Side-chain edits to a minibinder for Bacillus FlgN

The starting design is a 63-residue minibinder whose two helices lie against the largely helical Bacillus protein FlgN. All structures and binding changes here are computational predictions, not experimental observations.

Target sequence: MSEQALQTQLEKMLQLHEELLALSQQKTEAVKKGDMENLQQILKQEQKLILELDRAEKERQAASQTIVPLVENPALEDCLPYLSHEQQDRLSNLKERLKAVIAQIEIQNNLNYELIQQSLQFIHVSLNLFRPKEESINYGPPKGHKPKVTVPAGMFQTKA

Starting binder: QFPFAEVVEELSKKLEELEKSEGASEEEIEKTKLQLKRAKIFHSDEIIDYPLNKLIKKIKKRL

Structure prediction before any mutation:
């Protein structure tokens, strides 16, 4: 019973992560196009999925806690010794698939972050070109924002 | 580390000046309003994925 509940919640979590990945990919396209109306709709759908995922995680925790009552907030690894070999294989497969989708979401979200940074930098530069009431004509890139860090540092940091 | 609030503040000041100005075009006012809306959306925690990233990190620890 608790073993089936654990599997059911992991399957639900995998589906929700796949939907979140698809939304993150749509977010990338909306940001590129400047489609703010679509972006706001994507954010609403994302918040709904985040709430569903938080609920599924709580139910996964409750099922795990029933399987391993002596360990507070048990990880999936803590549950495995109490399960049949067949259930261990199924849950390990779900774990690896879930880790893979999570990794894809993390990559996509970092791309979205960089695109949003570039969009804000462009707006900032555009504002600084026309400041006849406040500033001189000697505009340069904003030094405090370190735009040179966004590309090389991100590529360098992806080794993990 | 991001200048999100700075950009929003600068656009808000520009829009205020344009709306008080006698020579500002309606086209420039409308463009500035759209840029301000974009910057405000980009400033939100939801667009930066902080709530999602926190939840995913928590889930990953328990796998």
């Amino acid at each position: 019973m608790s073993e089936q509940a654990l599997q059911t919640q992991l399957e639900k979590m995998l589906q929700l992560h796949e939907e979140l990945l698809a939304l993150s990919q749509q977010k990338t396209e909306a940001v590129k196009k400047g489609d703010m109306e679509n972006l706001q709709q994507i954010l609403k759908q994302e918040q709904k999925l985040i709430l569903e995922l938080d609920r599924a995680e709580k139910e996964r925790q409750a099922a795990s806690q029933t399987i391993v009552p002596l360990v507070e907030n048990p990880a999936l690894e803590d549950c495995l010794p109490y399960l049949s070999h067949e259930q261990q294989d199924r849950l390990s497969n779900l774990k690896e698939r879930l880790k893979a989708v999570i990794a894809q979401i993390e990559i996509q979200n970092n791309l979205n972050y960089e695109l949003i940074q570039q969009s804000l930098q462009f707006i900032h530069v555009s504002l600084n070109l026309f400041r006849p009431k406040e500033e001189s004509i000697n505009y340069g890139p904003p030094k405090g924002h370190k735009p040179k860090v966004t590309v090389p540092a991100g590529m360098f940091q992806t080794k993990a | 580390q991001f200048p999100f609030a700075e950009v929003v503040e600068e656009l808000s000041k520009k829009l205020e000046e344009l709306e008080k100005s006698e020579g500002a075009s309606e086209e420039e006012i409308e463009k500035t309003k759209l840029q301000l809306k974009r910057a405000k959306i980009f400033h939100s925690d939801e667009i930066i994925d902080y709530p999602l990233n926190k939840l995913i990190k928590k889930i990953k620890k328990r796998l």

The binder's first helix rests F4, V7 and L11 on the target stretch from L120 to L127. Its second helix sets F42 against target M36, L39 and I116, forms salt bridges from D49 to target K27 and K60 to target E106, and leads to the terminal L63. Edited positions are always the binder's, and the residues they contact are FlgN's. Each variant is compared with the parent sequence, meaning the best design so far.

I41M/L63Y changes an isoleucine lying against M36 and Q40 and the terminal leucine, which touches L98. The variant underperforms in silico. M41 adds L39, while Y63 reaches L10, M13 and K95 and hydrogen bonds to E57 and R60. The ring may be awkward to accommodate, since binder I59 loses contact with E57.

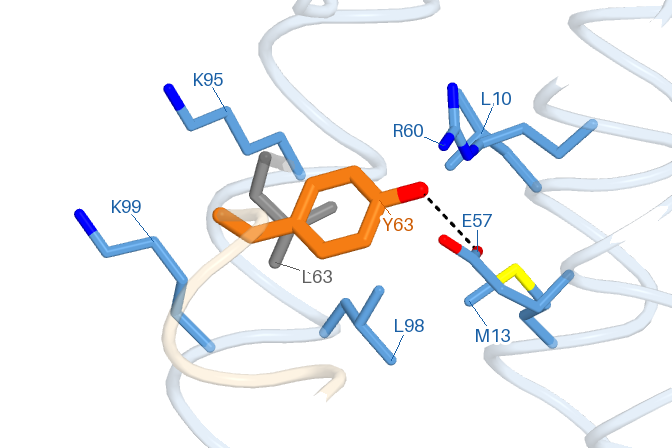
L63Y near target L10, M13, E57, R60 and L98, with the old side chain gray, the new one orange and target residues blue. Dashes in these pictures mark polar contacts in a single prediction; only those that persist from model to model count as bonds in the text.

V7Y/L55R replaces a valine touching I123 and H124 and a leucine touching L53 and D54. This is expected to hurt. Y7 hydrogen bonds to H124 but leaves I123, and R55 bridges to D54 and meets I50 but leaves L53. The polar gains probably fail to repay the lost hydrophobic contact.

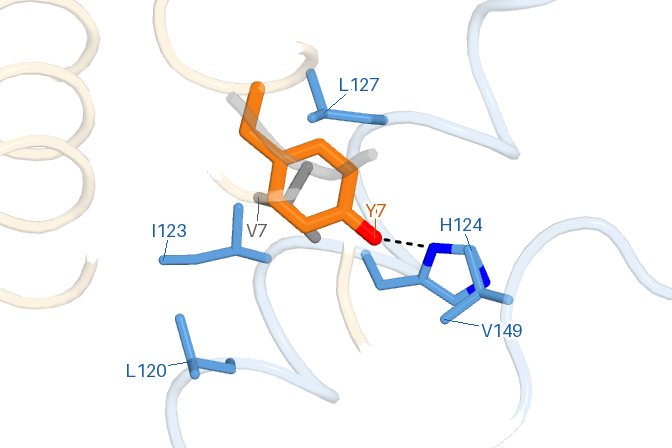
V7Y beside target L120, I123, H124 and L127.

E17Y/I41L pairs a glutamate that has no steady partner with the isoleucine at M36 and Q40. Predicted binding is about unchanged. Y17 only grazes Y139, and L41 picks up L39 as binder F42 loses it, perhaps an even trade.

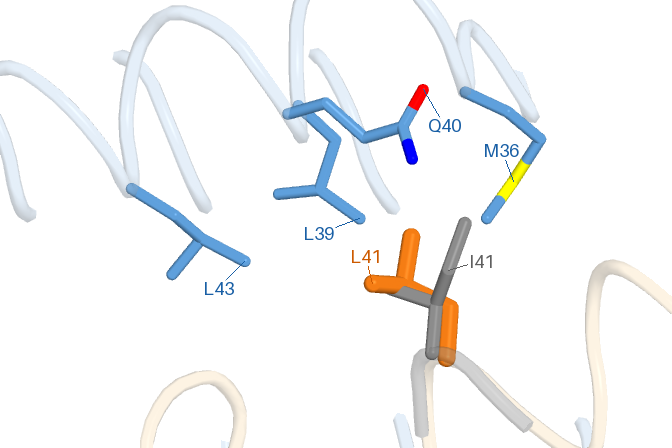
I41L among target M36, L39, Q40 and L43.

In I59S/L63I, the old residues touch M13, H17, L53 and E57 from position 59 and L98 from position 63. The variant underperforms badly in silico. S59 hydrogen bonds to H17 and meets I102, while I63 lies along K95, L98 and K99. Shrinking one hydrophobic side chain while reshaping a nearby one may loosen this end.

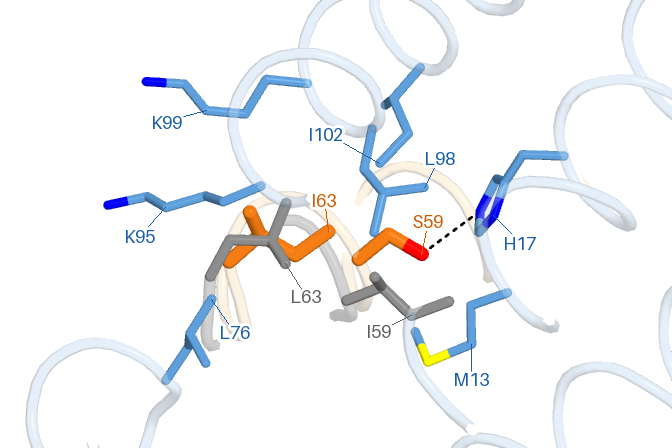
I59S and L63I with target M13, H17, K95, L98 and I102.

F4L/L63D alters both ends, where F4 rests on L120 and L63 on L98. It is expected to hurt severely. The model cannot place the binder reliably, so there are no contacts to interpret. A carboxylate beside a leucine is a plausible liability, though losing the ring could also matter.

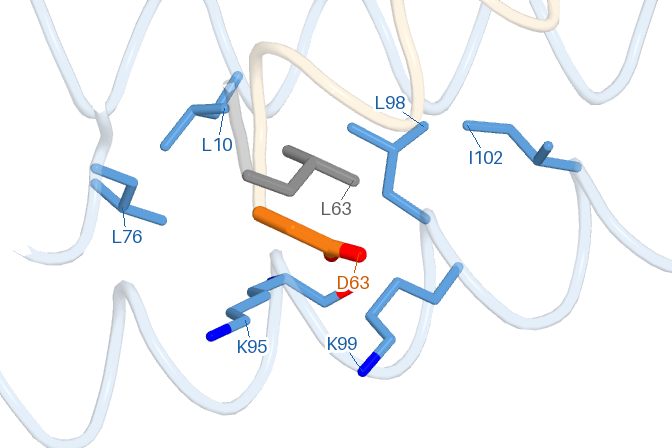
L63D overlaid on the parent's pose, near target L10, L76, L98 and I102.

L11M/L52F edits the leucines that touch I123 and L127 (position 11) and L20 and I50 (position 52). In silico it underperforms the parent sequence. Both keep their partners and F52 adds I105 and N109, but binder V7 loses I123. These contacts offer no clear explanation.

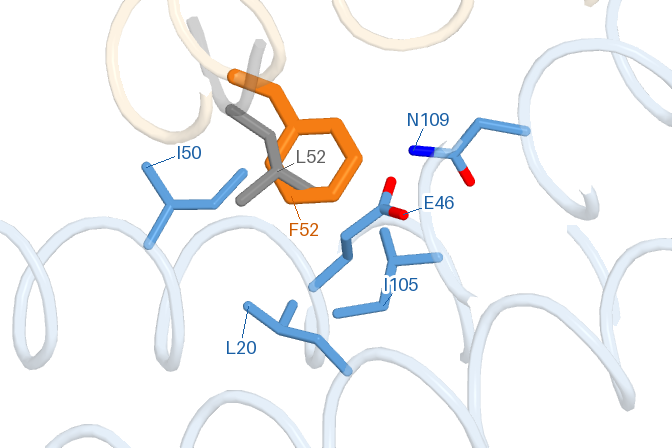
L52F among target L20, I50, I105 and N109.

K37F/R62Q swaps a lysine that brushes Q40 and an arginine that lies against N73, hydrogen bonds to its backbone and pairs backbone to backbone with L76. The edits are expected to hurt. F37 settles on M36 and Q40, while Q62 keeps only the L76 bond. Losing the hold on the N73 loop may contribute.

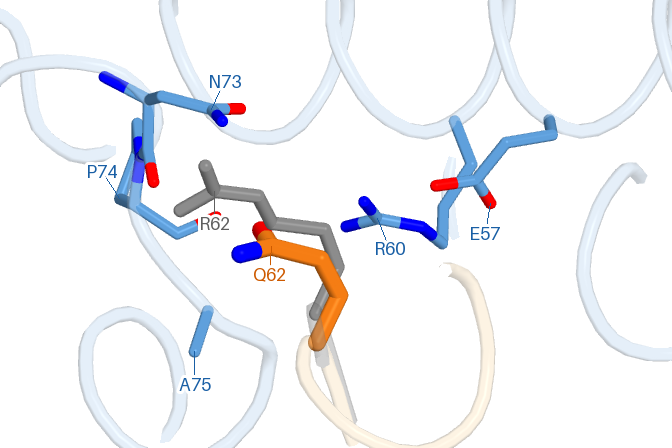
R62Q near target E57, R60 and N73.

I41V/I56Y trims the isoleucine at M36 and Q40 and enlarges the one touching I102. This variant outperforms in silico and becomes the parent sequence. V41 keeps its partners and adds L39. Y56 retains I102, reaches E106 and hydrogen bonds to H17, while binder Y50 gains a hydrogen bond to E46. Tyrosine plausibly suits a site mixing hydrophobic and polar groups, although neither edit is tested alone.

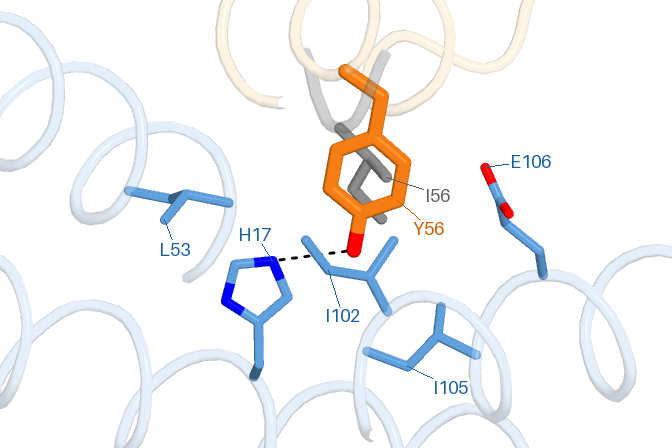
I56Y with target H17, I102, I105 and E106.

K37Y/K60Y replaces two lysines, one skimming M36 and Q40 and the other salt-bridged to E106. A large drop in predicted binding follows, and no reliable pose emerges. Tyrosine cannot supply the charge that pairs with E106, which is one possible cause.

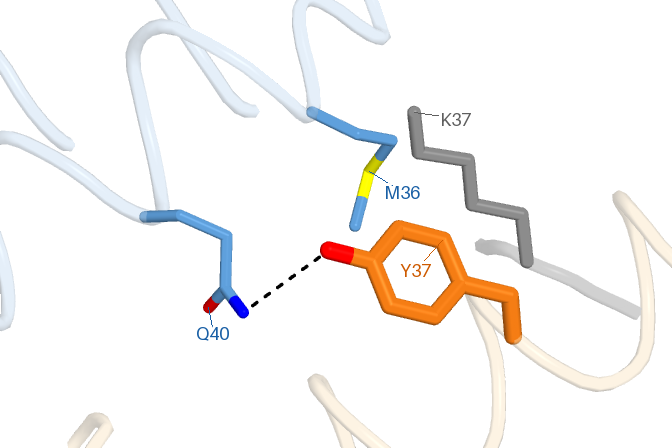
K37Y beside target M36 and Q40.

L55Y/R62N changes the leucine on L53 and D54 and the arginine, which now bridges to E57 and contacts R60, Q61 and L76. It underperforms in silico. Y55 trades D54 for E57, N62 keeps only the L76 backbone bond, and binder I59 loses L53. The ring may disturb the local packing.

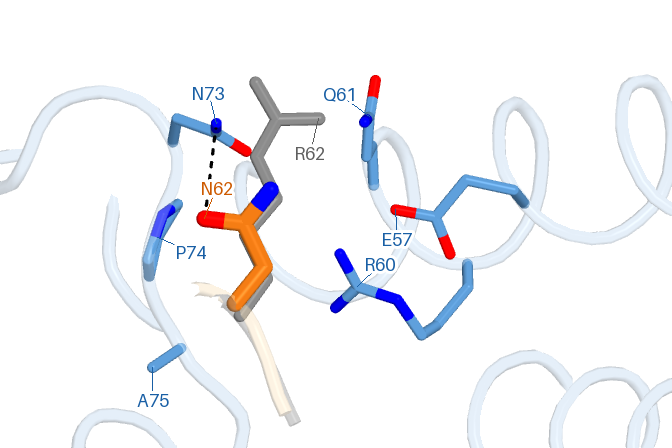
R62N near target E57, R60, Q61 and N73.

S44R/I59S edits a serine that grazes L43 and the isoleucine against M13, L53 and E57. It is expected to help greatly, and both edits are carried forward. Neither R44, near Q40 and L43, nor S59 makes firm contact. Instead the pose shifts, bringing binder F4 onto I116, E10 onto L127 and K14 onto F130. The gain may come from this reseating. I59S also appeared in a much poorer variant, so its effect probably depends on the surrounding sequence.

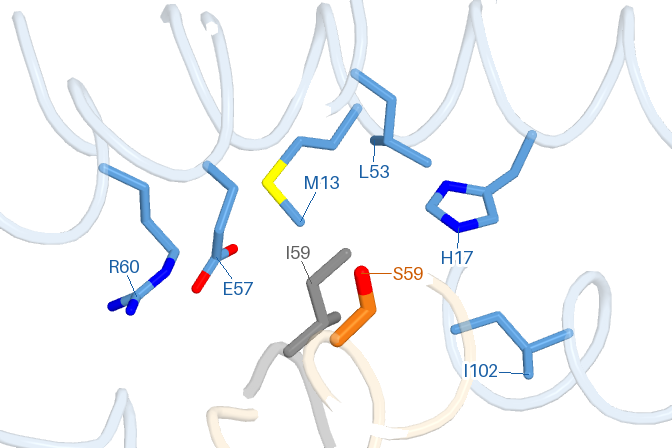
I59S with target M13, H17, L53, E57 and I102.

L55Y/L63I replaces leucines now touching I50, L53 and D54 (position 55) and K95, L98 and K99 (position 63). The variant falls far below the parent sequence in silico. Y55 keeps L53 and moves toward E57, and I63 sits at M13, K95 and L98. The binder shifts, and its K14 and E17 leave F130, suggesting that changes here can unseat the other helix.

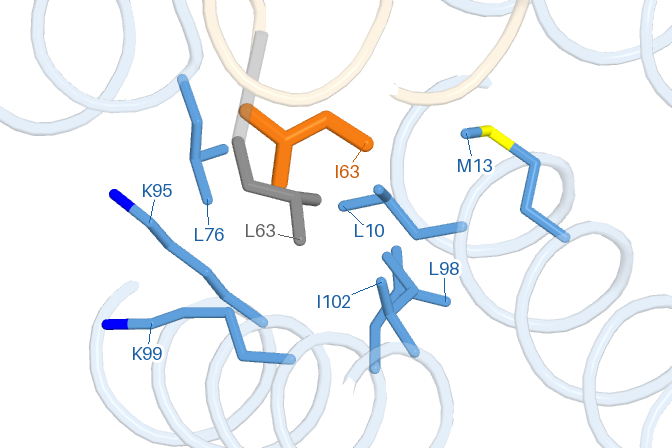
L63I among target M13, K95, L98 and K99.

I48V/L55Y shortens an isoleucine on L43 and Q47 and again replaces the leucine at I50, L53 and D54. This is expected to hurt a great deal. V48 only skims E46 and I50, Y55 again lies on L53 and E57, and the shifted binder loses F130. Repetition casts suspicion on the tyrosine.

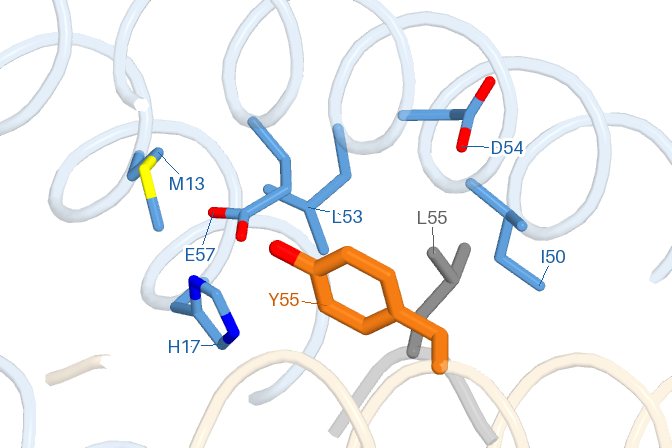
L55Y with target I50, L53, D54 and E57.

R62N/L63I edits the terminal pair, which touches R60, N73 and L76 through the arginine and K95, L98 and K99 through the leucine. It performs about level in silico, and the parent sequence stays. N62 hydrogen bonds to E57 and keeps the L76 backbone bond, while I63 holds K95 and L98. Each edit previously accompanied L55Y, so their tolerance here points further toward that tyrosine.

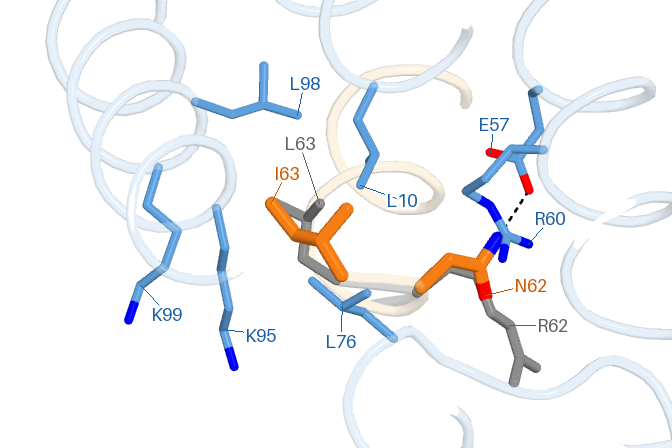
R62N and L63I near target E57, R60, L76, K95 and L98.

E10K/L55Y reverses the charge of a glutamate that rests on L127 and bridges to R131, alongside the same swap at I50, L53 and D54. The variant underperforms heavily in silico. K10 loses the bridge and merely brushes its neighbours, Y55 exchanges I50 for E57, and the pose moves. A lysine near R131 is likely unfavorable, though the tyrosine could account for much of the loss.

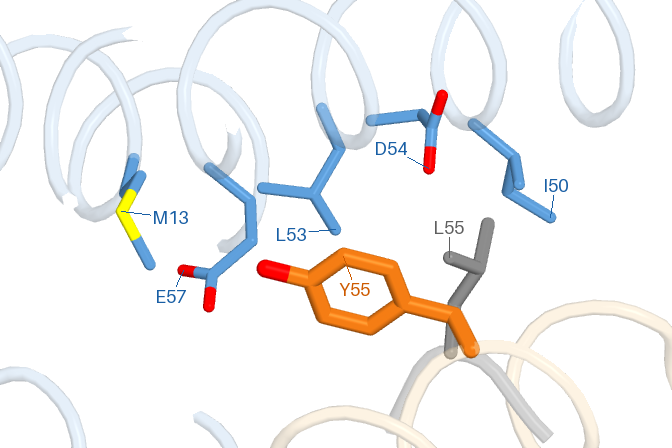
L55Y beside target M13, I50, L53, D54 and E57.

E6I/I48K changes a glutamate with no regular partner and the isoleucine on L43 and Q47. The pair is expected to hurt. I6 finds no partner either. K48 bridges to E46 but sits near the positive K27, and binder D49 loses its own bridge to K27. The added charge seems to disrupt an existing pairing.

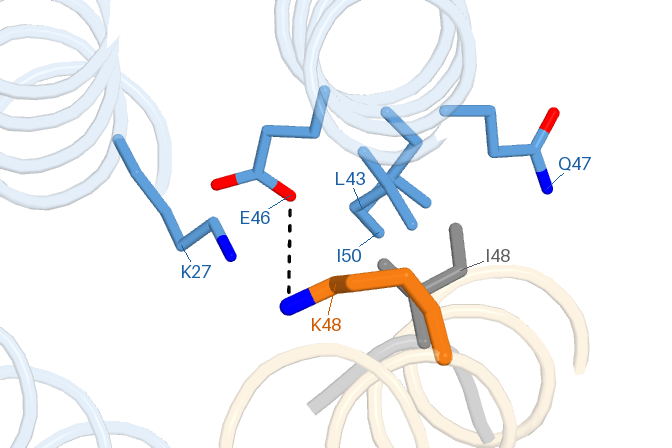
I48K among target K27, L43, E46 and Q47.

R38M/D45N neutralizes an arginine that touches M36 and hydrogen bonds to S119, and an aspartate that bridges to K27 near L43 and E46. Predicted binding hardly moves, and neither edit is kept. M38 retains M36, and N45 hydrogen bonds to K27. Relief of repulsion from E46 may offset the weaker polar contacts.

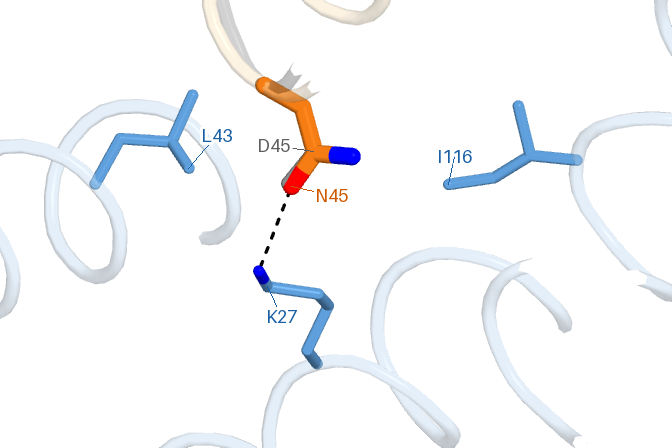
D45N with target K27, L43 and I116.

The best design overall is I41V/S44R/I56Y/I59S, which far outperforms the start in silico and has a confidently predicted interface.

Final binder: QFPFAEVVEELSKKLEELEKSEGASEEEIEKTKLQLKRAKVFHRDEIIDYPLNKLYKKSKKRL

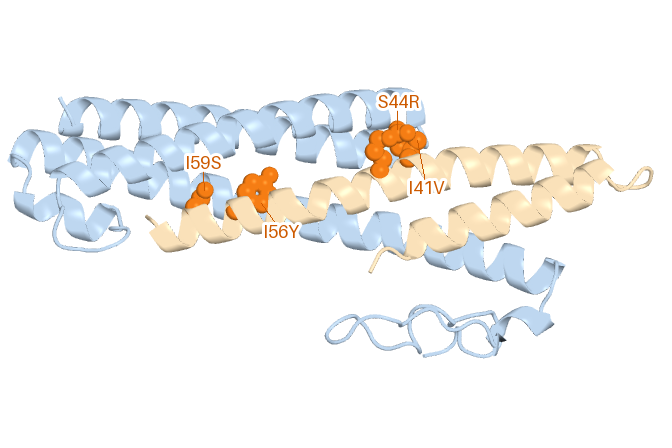
The final complex, with the target pale blue, the binder pale orange and side chains that differ from the start as orange spheres.

The predictions favor a long, mainly hydrophobic interface. Binder F4, V7 and L11 cover target I116, L120, I123 and L127, and binder K14 and E17 reach target F130. On the second helix, binder V41 and F42 cover target M36 and L39, while aliphatic side chains at binder 48, 52 and 55 follow target L43, I50 and L53. Tyrosine at binder 56 and arginine at 44 with serine at 59 are favored, though only as parts of paired edits. At the tail, the model favors a backbone bond from binder 62 to target L76 and leucine at 63 against target L98, with isoleucine tolerated in one setting.

Charges are best kept complementary, with binder E10 facing target R131, D49 facing target K27 and K60 facing target E106. The predictions argue most consistently against tyrosine at binder 55. With less certainty, they also disfavor aromatic rings at binder 7, 37, 52, 60 and 63, lysine at 10 or 48, and aspartate at 63.